# Comparing variants of a minibinder against an LSM domain-containing protein

The target is an LSM domain-containing protein from Bacillales.

Target sequence: MAELLSSYIGRQIEVYLPNQFLEGTLLSVGDNSFLLAVRNGSYVDPAETLTIFYENVEAVRVLSLATA

Starting binder sequence: PSPYSIAMIYKVKGPGGQDVIINFPLDIGKPLANLSSEELEEAEEKYEETMEEYDELIEEAESEDDKRRARRAKRITRDAFRGFREAVREAQQ

Folding the sequences together gives this model.
């Protein structure tokens, strides 16, 4: 998984966990985890950095960059 | 013009409970209006292969939870590819 994610550093991604859904920017990719900068779905203005362990990930969707 | 890109990476449980990574890369480095029929056909073939991989994992999964997770991943991939098809159709009208 780390190899596949490393080509998407800097992209907006959706992360599907067993009981949770996260959306944010992929900051970095480690051996057992990656860092995700989330805006979270609430009123929080500053981005929050989360450590996501591959063992908990069910799916990752990389969002399109199709903007002008 | 912006390049279009969707990539889907899934981790699902395989037989015996091991993690299986399913990768569906759909990187289009050009506007969809310029997508060739050969490139579209290649994307369709990869999609069909990926659907078959999901079907195998669903059938081989040991528990209903593992089947449900694999079905969820399949549905997410299907919906993303349907969106891609629609975007191509609109761009090439």
């Amino acid at each position: 998984m780390a190899e596949l994610l490393s080509s998407y550093i800097g992209r907006q991604i959706e992360v599907y966990l067993p009981n949770q859904f996260l959306e944010g920017t992929l900051l970095s990719v480690g051996d057992n985890s990656f860092l995700l900068a989330v805006r979270n779905g609430s009123y929080v203005d500053p981005a929050e950095t989360l450590t996501i362990f591959y063992e908990n990930v069910e799916a990752v969707r990389v969002l399109s960059l199709a903007t002008a | 013009p912006s390049p279009y890109s969707i990539a889907m990476i899934y981790k699902v449980k395989g037989p015996g409970g091991q993690d299986v990574i399913i990768n569906f890369p759909l990187d289009i480095g050009k506007p969809l209006a310029n997508l060739s029929s050969e490139e579209l056909e290649e994307a369709e073939e990869k999609y069909e292969e990926t659907m078959e991989e999901y079907d195998e994992l669903i059938e081989e999964a040991e528990s209903e939870d593992d089947k449900r997770r694999a079905r969820r991943a399949k549905r997410i991939t299907r919906d993303a590819f349907r969106g891609f098809r629609e975007a191509v159709r609109e761009a090439q009208q």

All structures and binding effects here are computed predictions, so experiments might show something different.

## 1. Met8 to His and Ile9 to Phe

Both mutations sit in the binder's first strand. The starting design cannot be placed reliably on the target, so what Met8 and Ile9 touch is unknown.

Versus the starting design, this variant is predicted to bind about equally well. Its placement is also uncertain, leaving no contacts to interpret. The starting design remains the current lead.

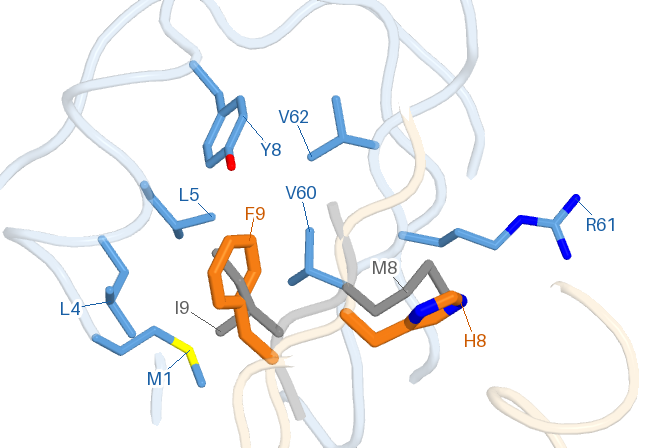
Binder Met8 to His and Ile9 to Phe, with old side chains in gray, new ones in orange, and target residues including Leu4, Tyr8, Val60 and Arg61 in blue. Here and below, any dashes link polar atoms that lie close in one sampled model; the text counts only contacts that most of the models share.

## 2. Met8 to Val and Gly83 to Glu

This variant pairs a first-strand mutation with one in the binder's second helix. Neither old residue has assignable contacts.

With both engineered in, the target is expected to find the binder a tighter partner, and the variant becomes the current lead. The complex now has a defined arrangement: binder Val8 grazes target Val60 and Arg61, and binder Glu83 forms a salt bridge with that arginine. Valine favors strands and glutamate suits a helix better than glycine does, so either mutation could contribute.

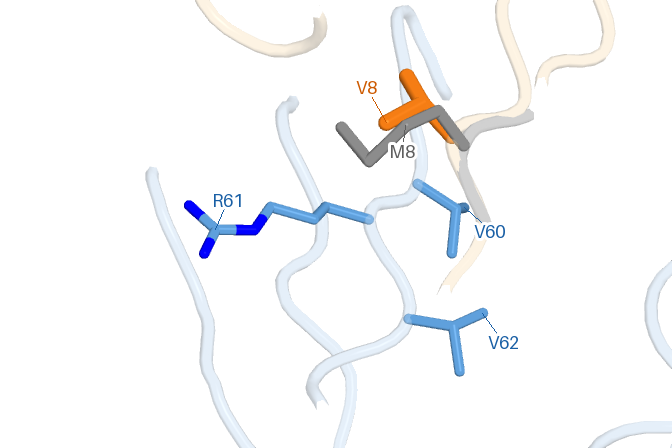
Binder Met8 to Val, with target Val60, Arg61 and Val62.

## 3. Ile9 to Lys and Asn23 to Met

Binder Ile9 rests against target Leu4 and Tyr8, and its backbone hydrogen-bonds to that of target Val60. Asn23, in the binder's second strand, also meets target Leu4.

The pair leaves the binder weaker in the prediction and is dropped. The complex no longer has a dependable arrangement. Placing a charged lysine against a hydrophobic patch is a plausible cause, though the methionine may share the blame.

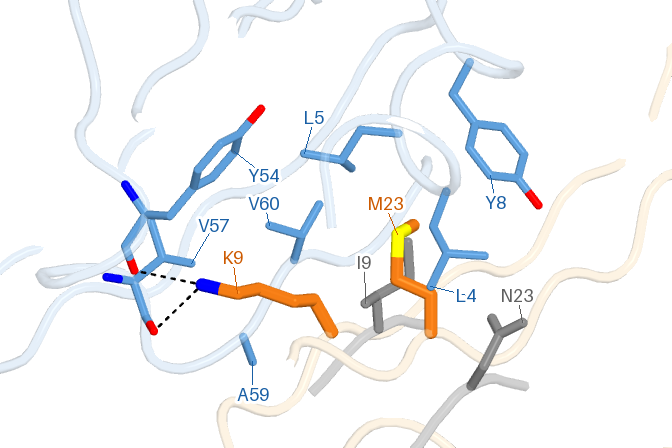
Binder Ile9 to Lys and Asn23 to Met, with target residues including Leu4, Leu5, Tyr8 and Val60.

## 4. Val8 to Ile

Binder Val8 makes only glancing contact with target Val60 and Arg61. Isoleucine keeps its branching and adds a carbon.

The computed verdict is a probably neutral change, so valine stays. Binder Ile8 packs against target Arg61, but binder Ile76 loses its contact with that residue. The gain and the loss may cancel.

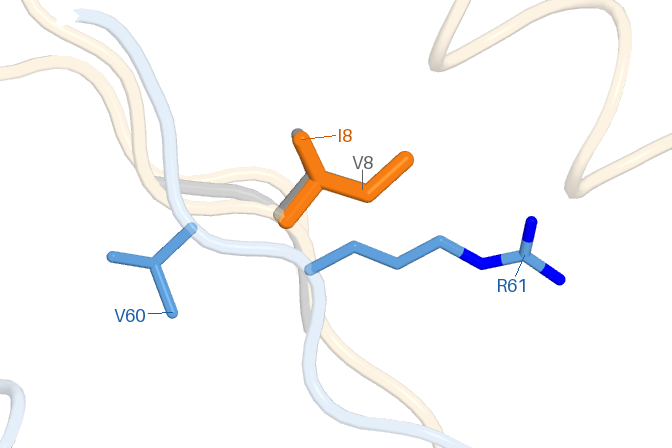
Binder Val8 to Ile, with target Val60 and Arg61.

## 5. Ala7 to Arg and Ala80 to Trp

Ala7, in the binder's first strand, nestles against target Tyr8 and Val62 and pairs with the latter's backbone. Ala80, in the binder's second helix, brushes target Arg61.

Should the binder carry both mutations, its predicted affinity falls, so neither is kept. The variant cannot be positioned with confidence. Either alanine may occupy a space too tight for a large side chain.

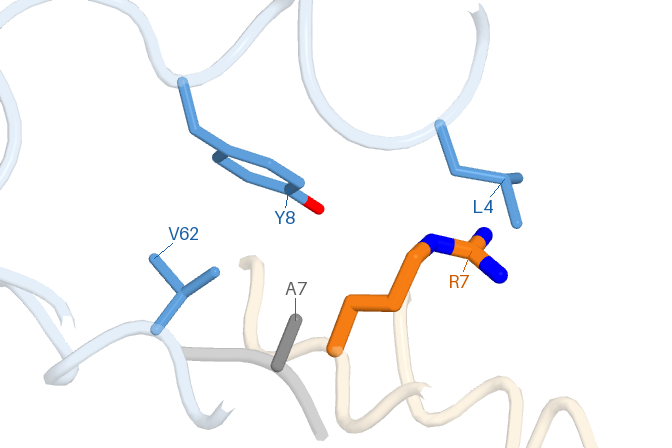
Binder Ala7 to Arg, with target Leu4, Tyr8 and Val62.

## 6. Ser5 to Gln and Ile21 to Trp

Ser5, in the binder's first strand, hydrogen-bonds to target Arg11 through its backbone and side chain. Ile21, in the second strand, lightly touches target Met1 and Leu4.

Versus the current lead, the variant is modelled as about an equal binder and is set aside. Binder Gln5 loses the hydrogen bonds and only skims target Arg11 and Ser64. Binder Trp21 lies against target Met1 and Val57, and binder Ile9 also reaches that methionine. Added hydrophobic contact may offset the lost polar bonds.

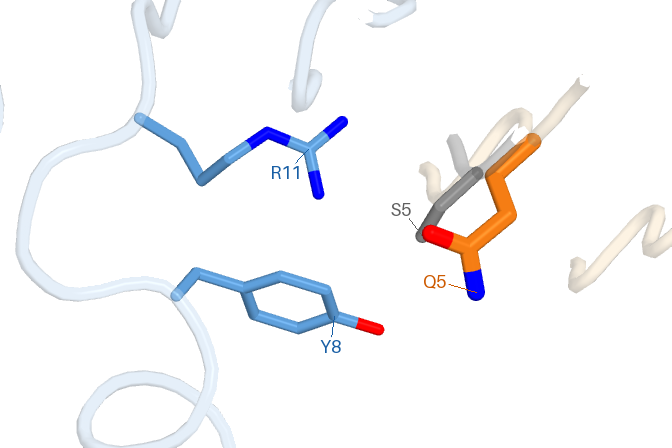
Binder Ser5 to Gln, with target Tyr8 and Arg11.

## 7. Arg69 to Lys and Ile76 to Leu

In the binder's second helix, Arg69 leans on target Glu58, and Ile76 on target Tyr16 and Arg61.

If both mutations are introduced, the target is predicted to find an essentially unchanged partner, so the lead stands. Binder Lys69 still meets target Glu58, while binder Leu76 keeps only target Tyr16. Binder Arg72 loses a hydrogen bond to the backbone of target Leu17. Preserving charge and hydrophobic character appears to be enough here.

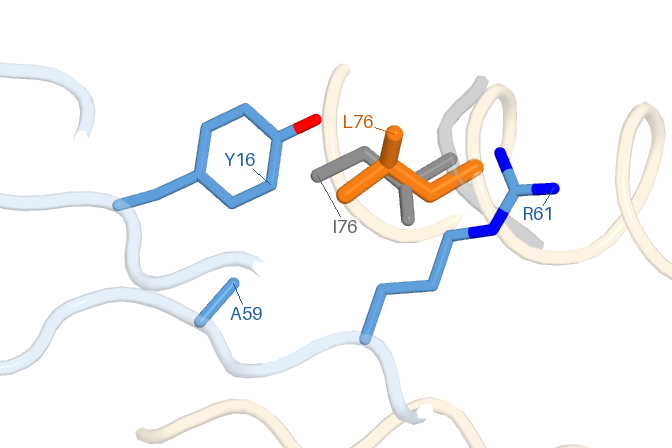
Binder Ile76 to Leu, with target Tyr16, Ala59 and Arg61.

## 8. Tyr10 to Arg

Tyr10, in the binder's first strand, sits against target Ala59.

Arginine leaves predicted binding about where it was and is not adopted. The new side chain contacts target Glu58 instead, and binder Ile9 picks up target Met1. This looks like an even trade of neighbors, suggesting that the aromatic ring is dispensable.

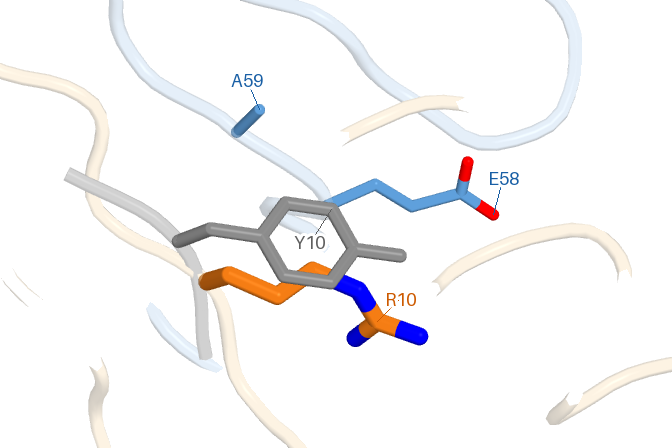
Binder Tyr10 to Arg, with target Glu58 and Ala59.

## 9. Ile21 to Val

Binder Ile21 lies just within reach of target Met1 and Leu4. Valine shortens it by a carbon.

The prediction marks this as probably neutral, and isoleucine is retained. Binder Val21 settles against target Met1, and binder Val8 against target Arg61. Together with the tryptophan variant, this suggests that position 21 tolerates hydrophobic side chains of different sizes.

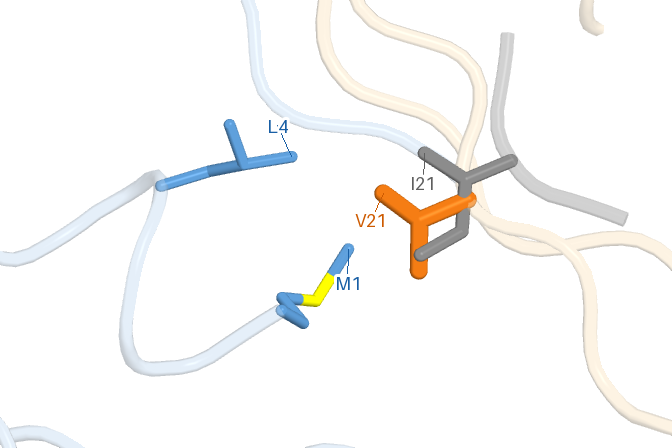
Binder Ile21 to Val, with target Met1 and Leu4.

## 10. Ile6 to Phe

Ile6, in the binder's first strand, contacts target Ser64.

Should the binder carry phenylalanine here, its affinity is expected to rise sharply, making this the current lead. Binder Phe6 still rests on target Ser64, and neighboring binder Ser5 gains a backbone-to-backbone hydrogen bond with target Leu65. The ring may seat this stretch of the target so that strand pairing extends further.

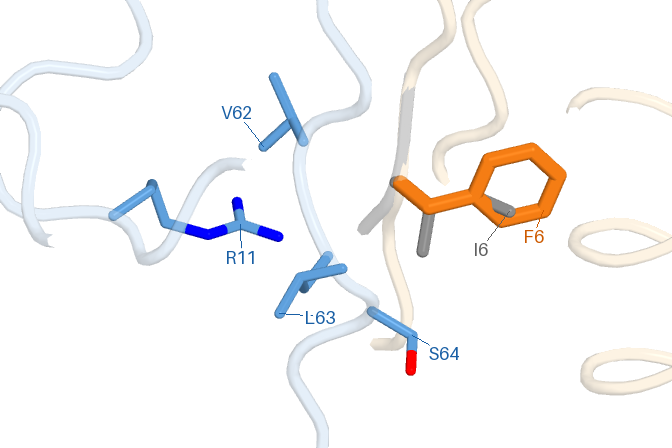
Binder Ile6 to Phe, with target Arg11, Val62, Leu63 and Ser64.

## 11. Tyr4 to Val

Tyr4, early in the binder's first strand, lies across target Ser64 and Ala66.

Versus the current lead, the valine variant is predicted to be much weaker, so tyrosine stays. Binder Val4 touches target Leu65 instead, and binder Ser5 loses its backbone bond to that residue. A new contact between binder Tyr10 and target Glu58 does not compensate. The broad ring at position 4 probably helps keep the strands aligned.

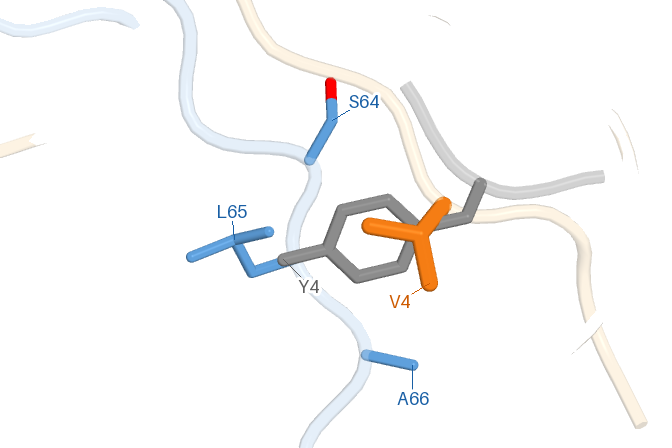
Binder Tyr4 to Val, with target Ser64, Leu65 and Ala66.

## 12. Pro3 to Tyr

Pro3, at the start of the binder's first strand, scarcely reaches target Leu65 and Ala66.

With tyrosine engineered in, the target gains a tighter partner in the model, and this variant becomes the current lead. The backbone of binder Tyr3 hydrogen-bonds to that of target Thr67. Proline lacks an amide hydrogen and restricts backbone shape, so its removal may matter more than the added ring.

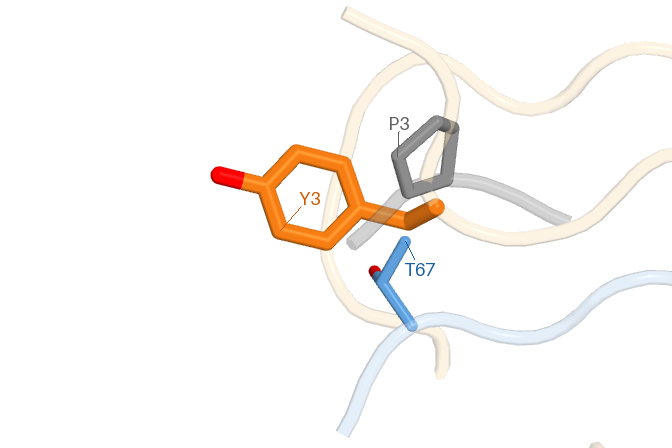
Binder Pro3 to Tyr, with target Thr67.

## 13. Ala80 to Arg

Binder Ala80 faces target Arg61 from the second helix, making only faint contact.

Arginine leaves the binder far weaker by prediction and is discarded. No reliable arrangement of the complex remains. A long, positive side chain probably crowds the interface and repels target Arg61. Crowding would also fit the earlier variant containing Trp80.

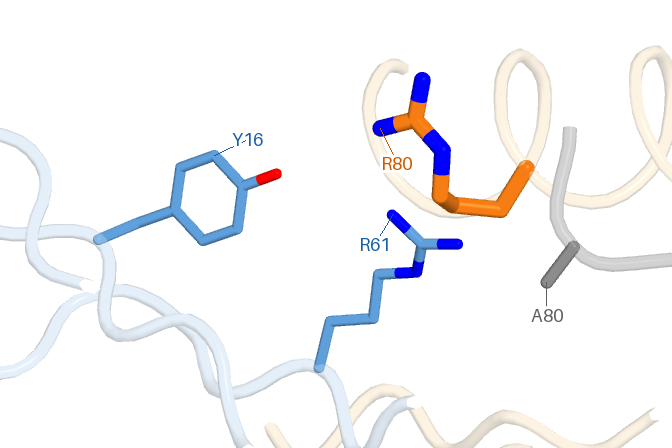
Binder Ala80 to Arg, with target Tyr16 and Arg61.

## 14. Ser2 to Gln

Ser2, in the loop before the binder's first strand, grazes target Thr67.

The computed assessment is a probably weaker binder, so serine stays. Binder Gln2 makes fuller contact with target Thr67, which does not explain the decline.

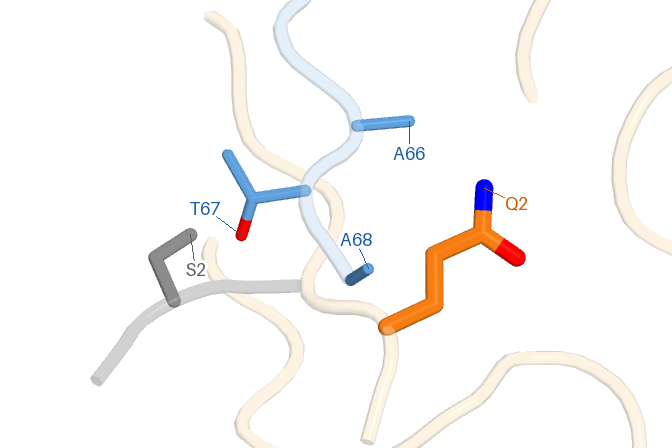
Binder Ser2 to Gln, with the old binder laid onto the new pose, beside target Ala66, Thr67 and Ala68.

## 15. Ser2 to Leu

The same binder serine, with its light touch on target Thr67, now gives way to a hydrophobic residue.

Should the binder carry leucine here, its modelled affinity drops, and the lead is unchanged. The backbone of binder Leu2 hydrogen-bonds to target Thr67, but binder Lys11 loses a bond to the backbone of target Glu55. Since glutamine also fares worse, position 2 may prefer a small residue.

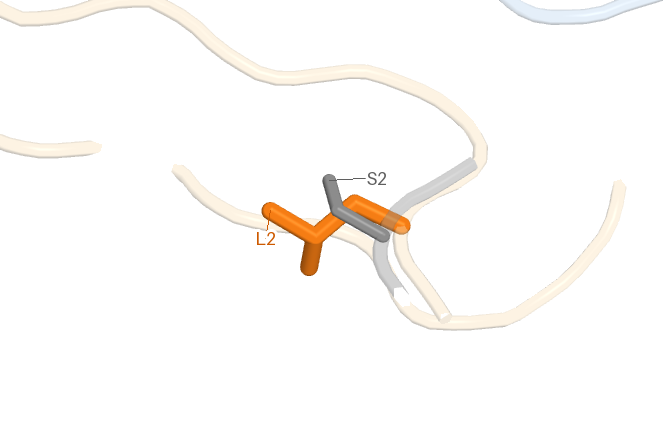
Binder Ser2 to Leu, with no target residue close enough to be drawn.

## 16. Ser5 to Glu and Ile21 to Leu

In the current lead, binder Ser5 hydrogen-bonds to target Arg11 and pairs with the backbone of target Leu65. Binder Ile21 packs against target Met1 and Leu4.

Versus that lead, this variant is expected to bind much more weakly and is dropped. Binder Glu5 keeps the backbone bonds and forms a salt bridge with target Arg11, while binder Leu21 keeps the same neighbors. Binder Arg72 gains a bond to the backbone of target Leu17, and binder Glu83 loses one to target Ser64. The second helix may have shifted unfavorably, but neither mutation can be singled out.

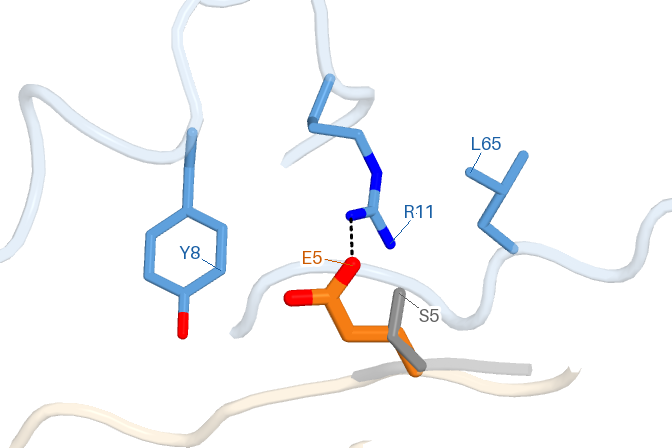
Binder Ser5 to Glu, with target Tyr8, Arg11 and Leu65.

## 17. Ser5 to Glu and Ile9 to Phe

Binder Ser5, bonded to target Arg11 and Leu65, now changes alongside binder Ile9, which touches target Leu4 and Leu5 and pairs with target Val60.

If both mutations are built in, the target is predicted to find a far looser partner, so neither is carried forward. Binder Glu5 again bridges to target Arg11. Binder Phe9 adds packing with target Tyr8, Val60 and Val62, and binder Val8 with target Arg61. However, binder Asn23 loses target Leu4, and binder Glu83 loses target Ser64. The ring may displace its neighbors, though glutamate is the suspect shared with the previous variant.

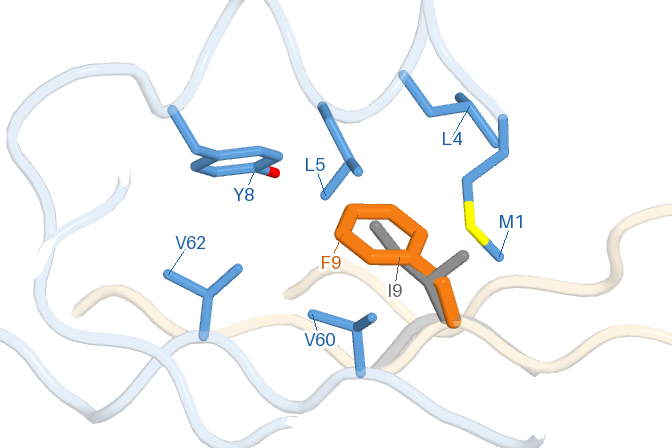
Binder Ile9 to Phe, with target Met1, Leu4, Leu5, Tyr8, Val60 and Val62.

## 18. Lys11 to Ala and Val12 to Thr

Late in the binder's first strand, Lys11 touches target Met1, hydrogen-bonds to the backbones of target Tyr54, Glu55 and Val57, and pairs with target Glu58. Binder Val12 has no consistent target contact.

Together the mutations leave the binder stronger in the prediction, giving a new current lead. Binder Ala11 keeps only the backbone pairing, binder Thr12 makes no steady contact, and binder Ile9 gains target Met1. The contacts do not readily explain the gain. Pinning down a flexible, charged lysine may cost more than its bonds repay, or threonine may help indirectly.

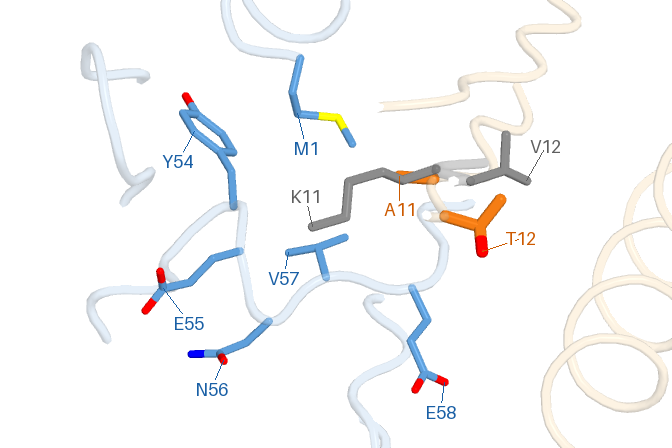
Binder Lys11 to Ala and Val12 to Thr, with target Met1 and Tyr54 through Glu58.

## 19. Ser5 to Glu

Here binder Ser5, still hydrogen-bonded to target Arg11 and Leu65, is mutated alone.

The model points to a probably weaker binder, so serine stays. Binder Glu5 retains the backbone bonds, forms the salt bridge with target Arg11 and touches target Tyr8. Stripping water from the carboxylate may cost more than the salt bridge returns, which would fit every variant containing Glu5.

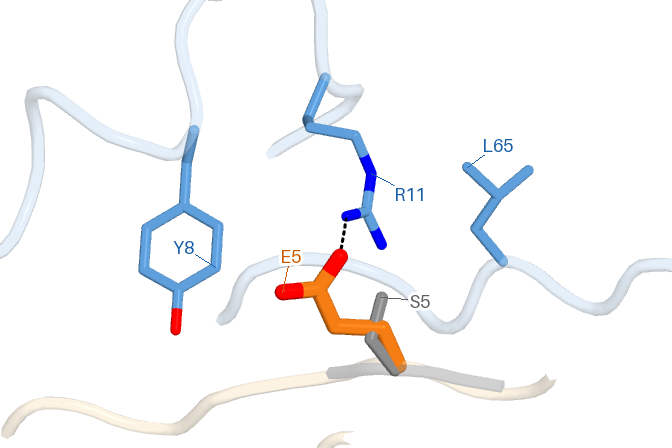
Binder Ser5 to Glu, with target Tyr8, Arg11 and Leu65.

## What the predictions favor for this target

The best design is variant 18, predicted to bind far better than the start and with a confidently modelled interface. It carries Pro3 to Tyr, Ile6 to Phe, Met8 to Val, Lys11 to Ala, Val12 to Thr and Gly83 to Glu.

Final binder sequence: PSYYSFAVIYATKGPGGQDVIINFPLDIGKPLANLSSEELEEAEEKYEETMEEYDELIEEAESEDDKRRARRAKRITRDAFREFREAVREAQQ

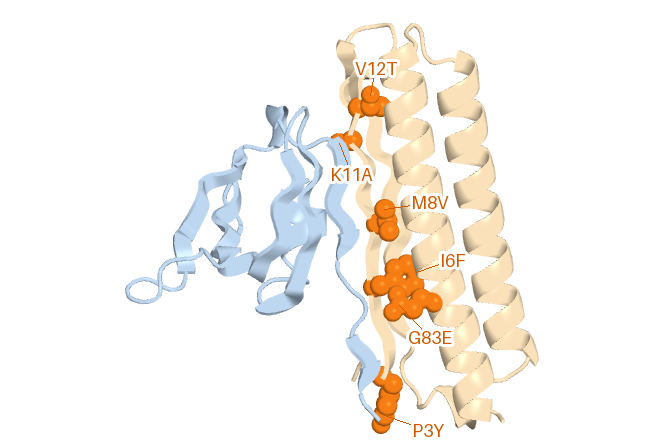
The whole final complex, with the target in pale blue, the binder in pale orange, and side chains that differ from the start as orange spheres.

The predictions favor a long paired strand, with binder positions 3, 5, 7, 9 and 11 bonding to the backbones of target Thr67, Leu65, Val62, Val60 and Glu58, respectively. Along it they prefer aromatic rings at 4 and 6 beside target Ser64, and a residue at 3 whose backbone is free to pair. Serine suits positions 2 and 5. Small residues at 7 and 11 and isoleucine at 9 also appear suitable, though that evidence comes from paired mutations.

The binder's second strand covers target Leu4 with Ile21 and Asn23. Its second helix offers positive side chains at 69 and 72 to target Glu58, and a hydrophobic one at 76 to target Tyr16. Binder Glu83, first seen bridging to target Arg61, hydrogen-bonds to target Ser64 in the final complex.

The predictions disfavor proline at binder position 3, valine at 4, larger residues at 2, and bulk or positive charge at 80. They also disfavor glutamate at 5, even though it forms a salt bridge with the target.